A phenylalanine set among lysines on a helix marks this site on the target, an isochorismatase-like domain-containing protein from Parachlamydiales. The binder is a nanobody (VHH). Every structure and binding outcome described here is computed, not measured.

Target sequence: MILPINLERSQTALLIIDMQDKIFATVDHGVDVLKAIFKTIKGFQALQIPIFISEQYPQGLGETLMDLKSLLRDQYSPWVKTTFSCLDDSIIKKYIEKSYIQQWVIVGLEAHICILQTAKGLLQAGKQVIVLNDAIASRSIYNFSIAIAEMRDLGIRISSSETILFELLKDSKQPEFKSISQMIKSCEC

Starting nanobody: QWQLVESGGGLVQAGGSLRLSCTASGFDVKNHILAWYRQTAGNEREWVAFIVRSGITSYAKSVKGRFTISRDNAKNTVYLQMNSLKPEDTAVYYCATFVVDPGSLTIYEYWGQGTPVTVSS

This is the structural model for those sequences.
Amino acid sequence: MILPINLERSQTALLIIDMQDKIFATVDHGVDVLKAIFKTIKGFQALQIPIFISEQYPQGLGETLMDLKSLLRDQYSPWVKTTFSCLDDSIIKKYIEKSYIQQWVIVGLEAHICILQTAKGLLQAGKQVIVLNDAIASRSIYNFSIAIAEMRDLGIRISSSETILFELLKDSKQPEFKSISQMIKSCEC
Amino acid sequence: QWQLVESGGGLVQAGGSLRLSCTASGFDVKNHILAWYRQTAGNEREWVAFIVRSGITSYAKSVKGRFTISRDNAKNTVYLQMNSLKPEDTAVYYCATFVVDPGSLTIYEYWGQGTPVTVSS
């Protein structure tokens, strides 16, 4: 099977992993990562691309950040898990395997635990996996750097929020171009 | 109009303490993530601490155990209590927030003017 190199809107989804209060409080540069996740969500919403979100043991780690719940509104329907990989949860795994979605863009926490293990699980399930470097974090930059290196060695694509949004957009003639371009250039005031 | 105004900076001896204040107008601090950053001459701004909407706090490793971020919703103010100050803490300190406008794809960043802190040896 020949997999497309570029992302296609009809084959892509966003998976937001474990953006929960107690996890978010522990990571390095979390606010900057959150800004990148906001841009990605708004871009995917404008392009009408599906968005999924997971929560790790929310009774103990808290729920998804209120800021993200507000942005997602009725799209907020979390996949609750206790496994580190989403693919080790039988219900989530079955959903992903039955889905038409072949291209999974991954953001969230933590790069070296749930992100890495989920990316491996998706790759093993025959999916294209794209991890956004600017939209993932870990408690330690050291563990973050090791996770990025391992994912690249496995053939997982490492990209950025801006890169994939323009890749999905493809053409400045698209109706979404102006709003997406302006969002990426957002005011620094 | 959204504004953030920092105050409380100054000159202090190493080992001393300062409390910085960040007062917001145009929005309620309880509804947004607030963060403190600092900047030395010729360098990029460095994240120091944040407080999320739920009240959970986080700190950069260089300040953990010495600095405390807190929020007073009634005064619409976020504080940075800086204890055991070192000459390396000398910087201009900024508070910041960002917001996604409900009706647009624009992400707005709001920064205060900064308050300078000098820690003498």
């Amino acid at each position: 099977m020949i997999l497309p190199i570029n992302l296609e809107r009809s084959q892509t989804a966003l998976l937001i992993i474990d953006m929960q209060d107690k996890i978010f409080a522990t990571v390095d540069h979390g606010v900057d990562v959150l800004k990148a996740i906001f841009k990605t969500i708004k871009g995917f919403q404008a392009l009408q691309i599906p968005i999924f979100i997971s929560e790790q043991y929310p009774q103990g780690l808290g729920e998804t950040l209120m800021d993200l719940k507000s942005l997602l509104r009725d799209q907020y329907s979390p996949w609750v898990k206790t496994t580190f990989s989403c693919l080790d949860d039988s219900i989530i795994k079955k959903y992903i395997e039955k889905s038409y979605i072949q291209q999974w863009v991954i953001v969230g926490l933590e790069a070296h635990i749930c992100i890495l293990q989920t990316a491996k699980g998706l790759l093993q399930a025959g999916k294209q996996v794209i991890v956004l470097n600017d939209a993932i974090a870990s408690r330690s930059i050291y563990n973050f750097s090791i996770a990025i290196a391992e994912m690249r060695d496995l053939g997982i694509r490492i990209s950025s929020s801006e890169t994939i949004l323009f890749e999905l957009l493809k053409d400045s003639k698209q109706p979404e171009f102006k709003s997406i371009s302006q969002m990426i250039k957002s005011c620094e005031c | 109009q959204w504004q953030l105004v920092e105050s409380g900076g100054g000159l202090v001896q190493a080992g001393g303490s300062l409390r910085l204040s960040c007062t917001a107008s145009g929005f309620d601090v309880k509804n947004h993530i607030l963060a403190w950053y600092r900047q030395t001459a010729g360098n990029e701004r460095e994240w120091v601490a944040f407080i999320v909407r739920s009240g959970i706090t986080s700190y950069a490793k260089s300040v953990k155990g010495r600095f405390t971020i807190s929020r007073d919703n009634a005064k619409n103010t976020v504080y940075l209590q800086m204890n055991s100050l070192k000459p390396e803490d000398t910087a201009v300190y900024y508070c910041a927030t960002f917001v996604v406008d409900p009706g647009s794809l624009t992400i707005y960043e709001y920064w205060g003017q900064g308050t300078p802190v000098t820690v003498s040896s």

Residues are numbered sequentially along each chain, not by an antibody scheme. Each variant mutates the working design, the best nanobody so far.

The first variant changes I to G at position 107 in CDR3, where isoleucine rests against target F38 and K39 and its backbone hydrogen-bonds to S186. Predicted binding is about the same, and the mutation is not kept. Glycine retains the backbone bond but gives up the packing, while binder F50 picks up target G30. The isoleucine side chain appears dispensable in this setting.

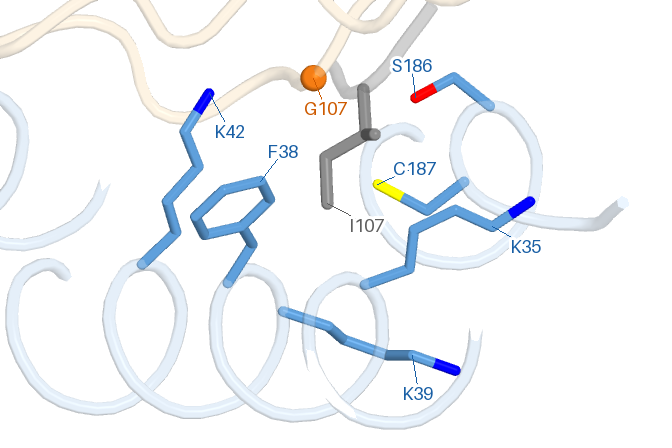
I to G at position 107, with the old side chain in gray, the new residue in orange and target residues including F38, K39 and S186 in blue. Only one of the repeated predictions is pictured each time, with dashes for its possible hydrogen bonds; the text counts only contacts that most of the models share.

In CDR2, S to K at position 54 is paired with I to V at position 56. The serine hydrogen-bonds to target D21, and the isoleucine lies against D21 and A25. By the model, the variant is no more or less likely to bind, so the working design stands. K54 forms a salt bridge with target D21 and touches M66, while V56 keeps the isoleucine's partners. An ion pair may offer little over the existing hydrogen bond once the cost of shedding water is paid.

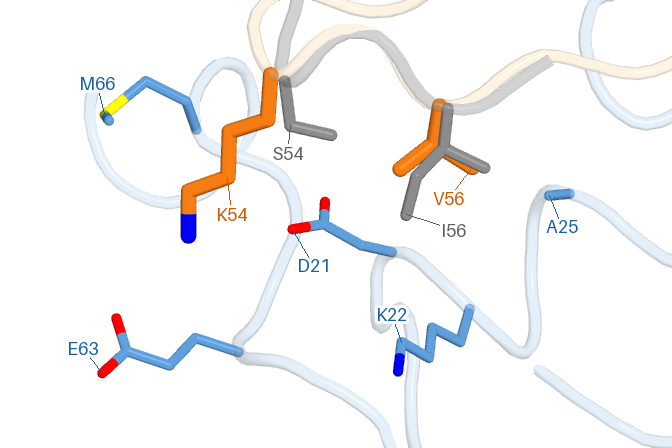
S to K at position 54 and I to V at position 56, with target D21, A25 and M66.

Another mutation of the isoleucine beside target F38 and K39 is I to N at position 107. It gives a comparable predicted binder and is set aside. Asparagine hydrogen-bonds to target K42 in place of the old contacts, and binder F50 again reaches target G30. Trading packing for a polar bond seems roughly even here.

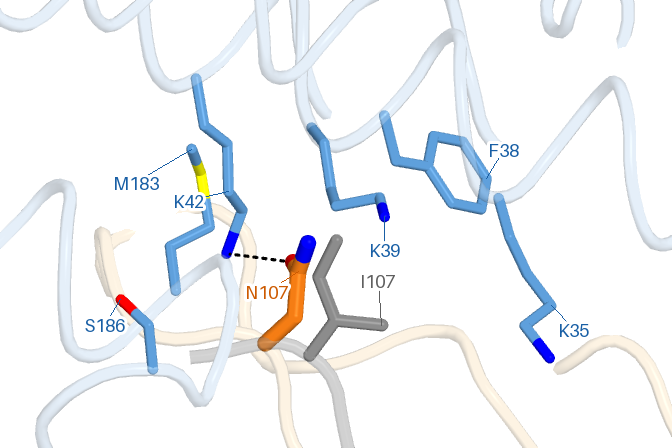
I to N at position 107, with target F38, K39, K42 and S186.

V to F at position 52 comes with V to W at position 100. The CDR2 valine touches target F24, and the CDR3 valine sits among F38, K42 and L71. This is a far poorer predicted binder and is dropped. The model cannot place it reliably, so there are no new contacts to read. One or both rings may be too bulky, but their effects cannot be separated.

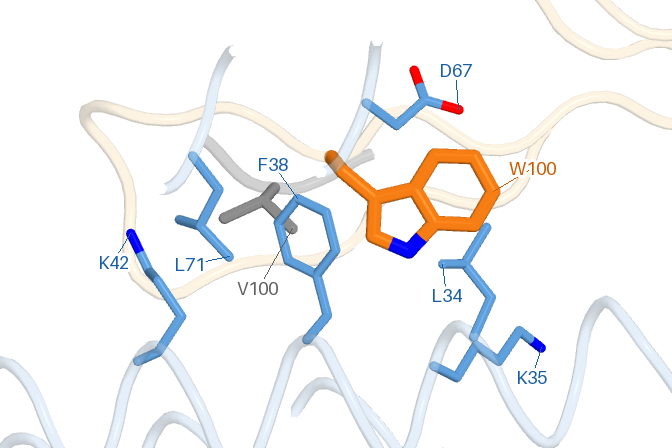
V to W at position 100, with target F38, K42 and L71.

S to F at position 58 replaces a CDR2 serine that nestles against target A25 and hydrogen-bonds to its backbone. By the model, binding becomes far less likely, and serine stays. No dependable arrangement of the complex emerges. A rigid ring plausibly lacks room so close to the target backbone.

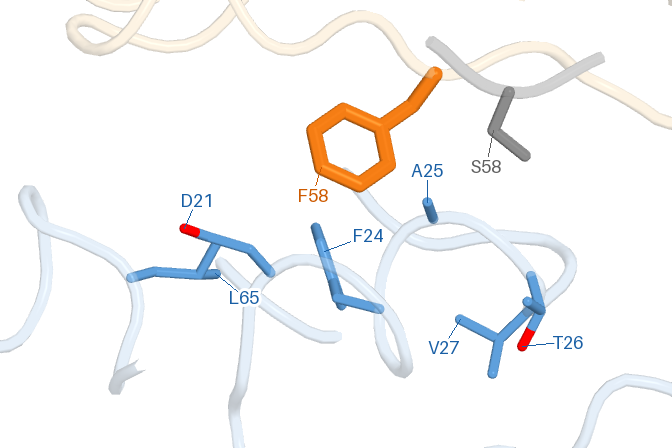
S to F at position 58, with target F24, A25, T26 and V27.

The same serine, bonded to target A25, changes in S to L at position 58, alongside F to M at position 98, where the CDR3 ring leans on target V31 and K35. Predicted binding hardly moves, and neither mutation is adopted. L58 meets target G30, M98 meets K35 and F38, and binder I107 loses target K39. The bond to A25 can evidently be spared in this pair, which points to bulk or shape as the trouble with phenylalanine at 58.

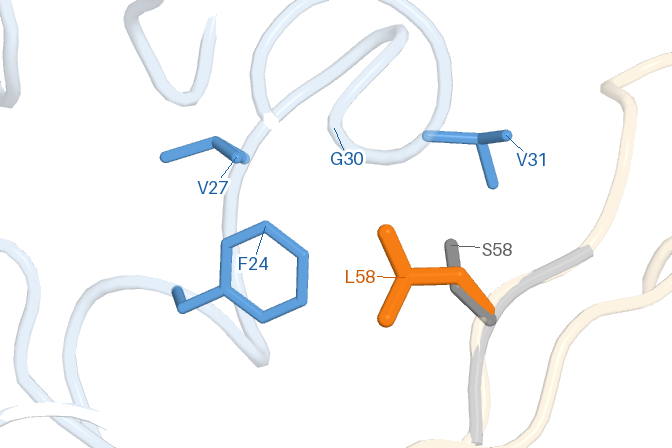
S to L at position 58, with the old binder overlaid on the new pose beside target F24, V27, G30 and V31.

F to L at position 50 removes a CDR2 ring that contacts target F24 and V31. The variant is about as likely to bind, by the model, and is not carried forward. Leucine reaches both residues, although binder I107 loses its backbone bond to target S186. This hydrophobic patch seems not to require an aromatic partner.

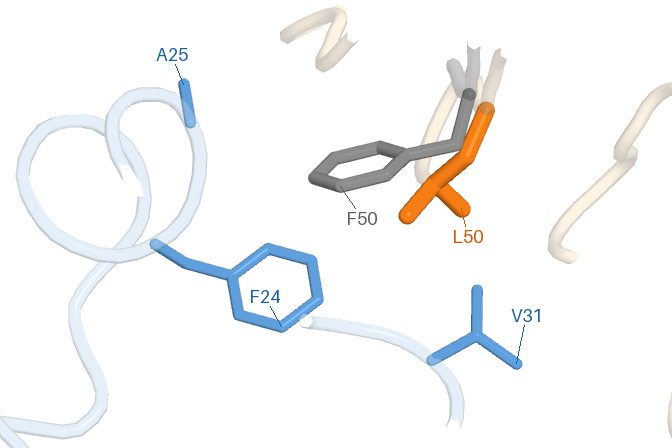
F to L at position 50, with target F24, A25 and V31.

Y to V at position 110 alters a CDR3 residue with no lasting hold on the target. The binding prediction is essentially unchanged, and tyrosine remains. Valine makes no stable contact either, which probably explains the indifference.

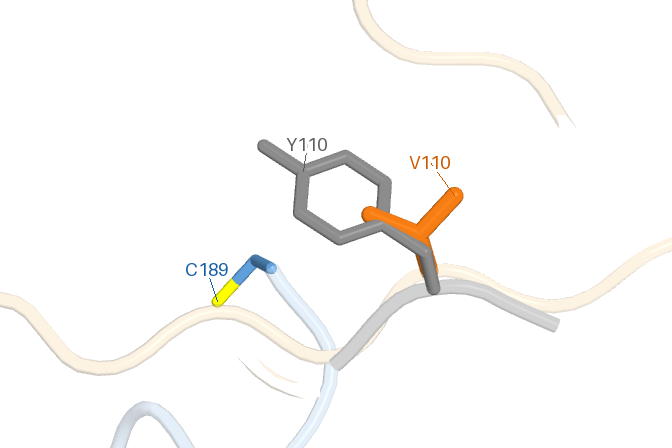
Y to V at position 110, with target C189.

T to K at position 57 is combined with E to D at position 109. The threonine only grazes target A25, while the glutamate forms a salt bridge with target K35. The result is neither a better nor a poorer predicted binder, and both mutations are left behind. K57 stays at the margin and D109 keeps the bridge, suggesting that charge matters more than reach for this pairing.

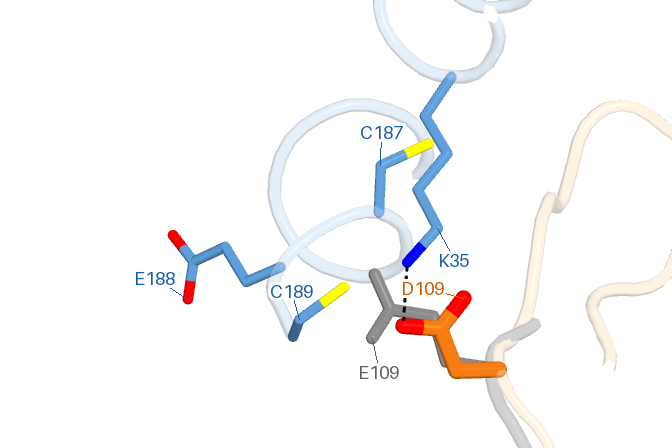
E to D at position 109, with target K35, C187, E188 and C189.

F to D at position 98 puts an acid in place of the ring against target V31 and K35. The model finds this variant far less likely to bind, and it is discarded. Its placement on the target is uncertain. Since methionine is tolerated here, the likely cost is replacing hydrophobic cover with a charge, possibly worsened by nearby target D32.

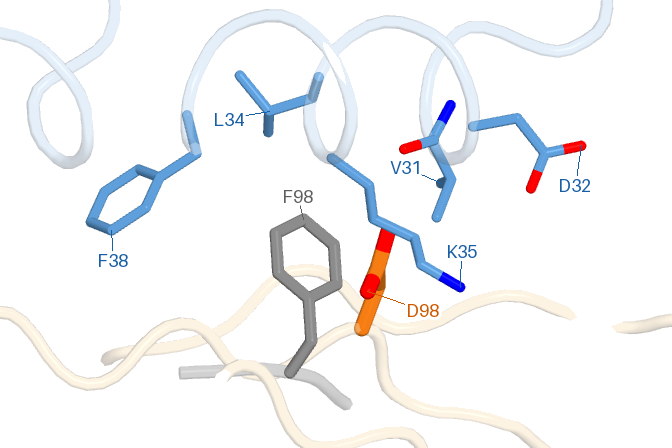
F to D at position 98, with target V31, D32 and K35.

G to D at position 103 adds a side chain where CDR3 has no persistent target contact. This is a better predicted binder and becomes the working design. The aspartate forms a salt bridge with R73 in a target loop, and binder F50 gains target G30. That G30 contact also appears in variants that bring no benefit, so the new charge pair is the likelier cause.

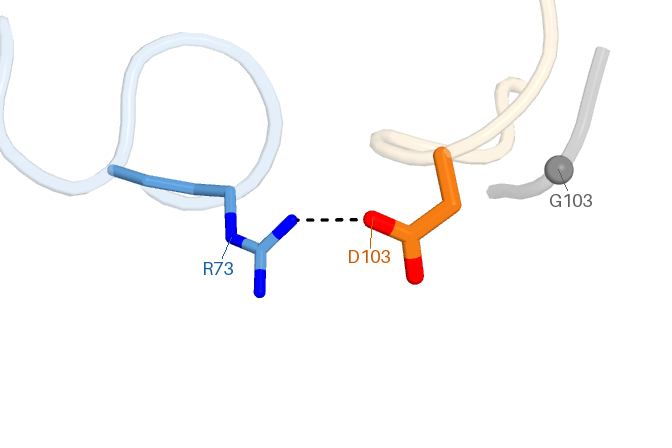
G to D at position 103, with target R73.

With D103 in place, V to I at position 52 is joined by T to I at position 57. The valine contacts target F24, and the threonine skims A25. Predicted binding stays level, so the pair is not retained. Each isoleucine keeps its predecessor's partner. Binder R53 gains a salt bridge with target D67, while binder I33 and F50 lose target L34 and G30 respectively, changes that may cancel.

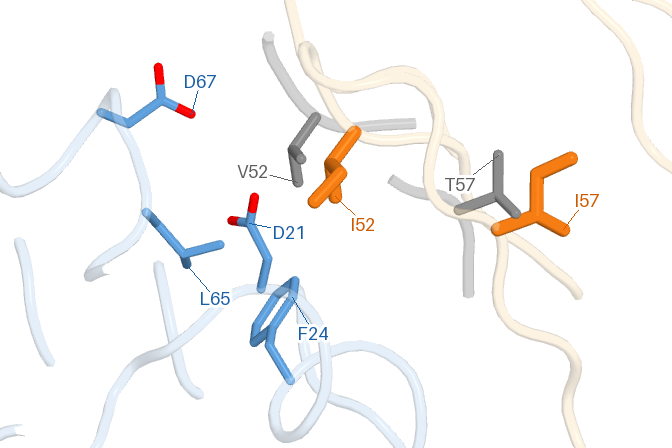
V to I at position 52 and T to I at position 57, with target D21, F24, L65 and D67.

D to S at position 28, in the binder's CDR1, accompanies T to I at position 57. The aspartate has no regular target partner, and the threonine just brushes target A25. By the model, binding is about as likely as before, and the working design is unchanged. Both new residues remain peripheral. Binder F50 and P102 lose their respective contacts with target G30 and R73, apparently at little cost.

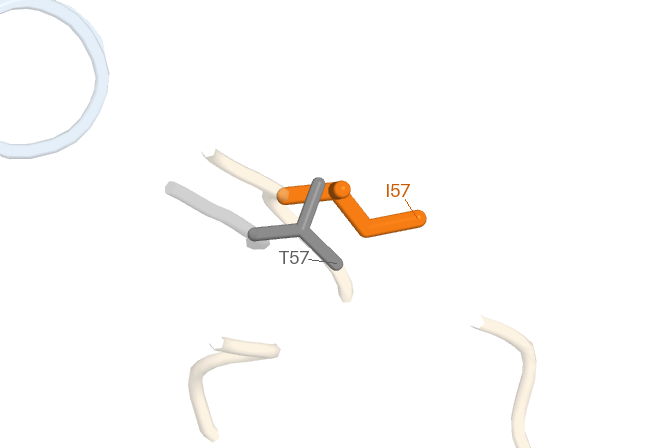
T to I at position 57, with no target residue near enough to draw.

D to E at position 101 lengthens a CDR3 residue whose backbone hydrogen-bonds to target K42. An equivalent predicted binder results, and aspartate stays. Glutamate makes the same bond, as might be expected of a contact that does not use the side chain.

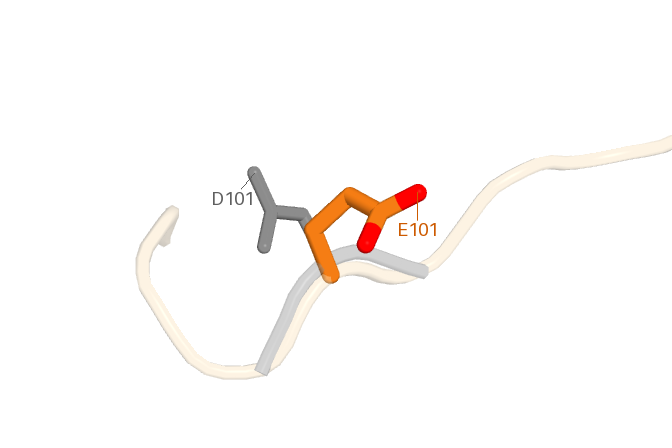
D to E at position 101, with no target residue within drawing range.

N to L at position 31 is tried with V to I at position 52. The binder's CDR1 asparagine has no consistent target contact, and the valine lies against target F24. The pair is more likely to bind, by the model, and both mutations join the working design. I52 touches target D21 as well as F24, while L31 still has no steady partner. Binder I33 and F50 lose target L34 and G30, and binder R53 loses a hydrogen bond to target S70. The contacts do not clearly explain the gain, and since I52 brings none when paired with I57, neither mutation can take the credit alone.

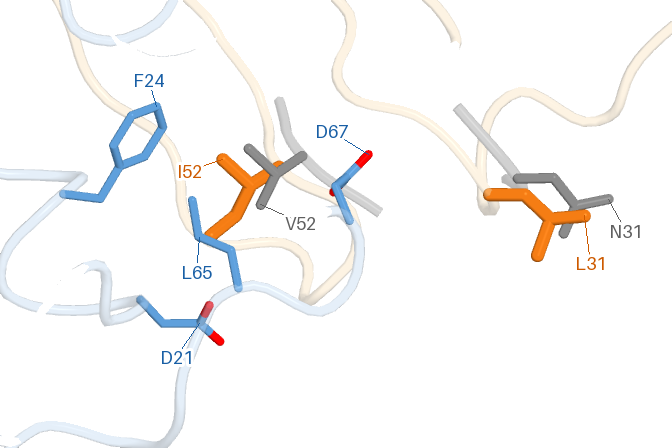
N to L at position 31 and V to I at position 52, with target D21, F24, L65 and D67.

V to F at position 100 enlarges the CDR3 residue that sits among target F38, K42 and L71. The variant is a far better predicted binder and is kept. The ring lies against target L34, K35, F38 and D67. Binder I107 gains target K35, while binder D101 loses its backbone bond to target K42 and binder E109 loses target C189. Phenylalanine probably fills the space between the target helices more fully than valine. The earlier tryptophan may be too large for that space, or the accompanying F52 may be to blame.

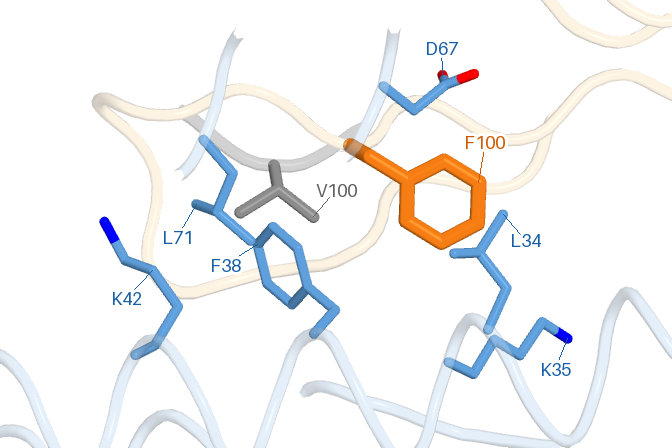
V to F at position 100, with target L34, K35, F38 and D67.

The best design overall carries L31, I52, F100 and D103. It is a far better predicted binder than the starting nanobody, and its interface is modelled with confidence.

Final sequence: QWQLVESGGGLVQAGGSLRLSCTASGFDVKLHILAWYRQTAGNEREWVAFIIRSGITSYAKSVKGRFTISRDNAKNTVYLQMNSLKPEDTAVYYCATFVFDPDSLTIYEYWGQGTPVTVSS

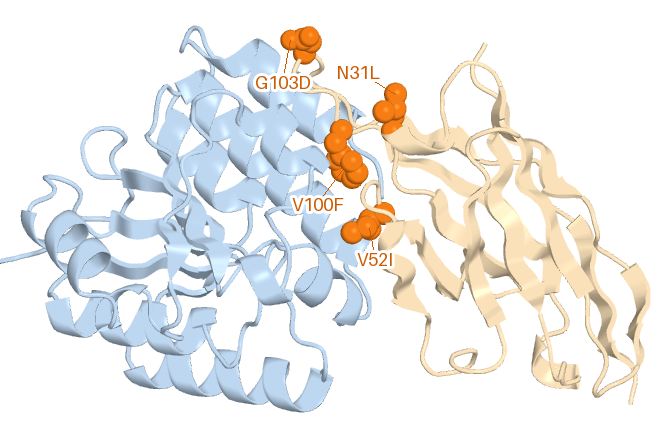
The whole final complex, with the target in pale blue, the binder in pale orange and the side chains that differ from the start as orange spheres.

Against this target, the predictions favor a hydrophobic CDR3 core on the helix that carries V31, L34, K35 and F38. Phenylalanine at binder position 100 gives the largest gain, and position 98 suits a sizeable nonpolar residue such as phenylalanine or methionine. Acids fit around that core, with aspartate at 103 meeting target R73 and either glutamate or aspartate at 109 meeting target K35. In CDR2, the model favors covering target F24 with phenylalanine or leucine at 50 and a branched aliphatic residue at 52, with a hydrogen-bond donor at 54 for target D21. Binder positions 28, 57, 101, 107 and 110 tolerate the mutations tried without benefiting. The changes to avoid, by these predictions, are aspartate at 98, phenylalanine at 58, and the combination of phenylalanine at 52 with tryptophan at 100.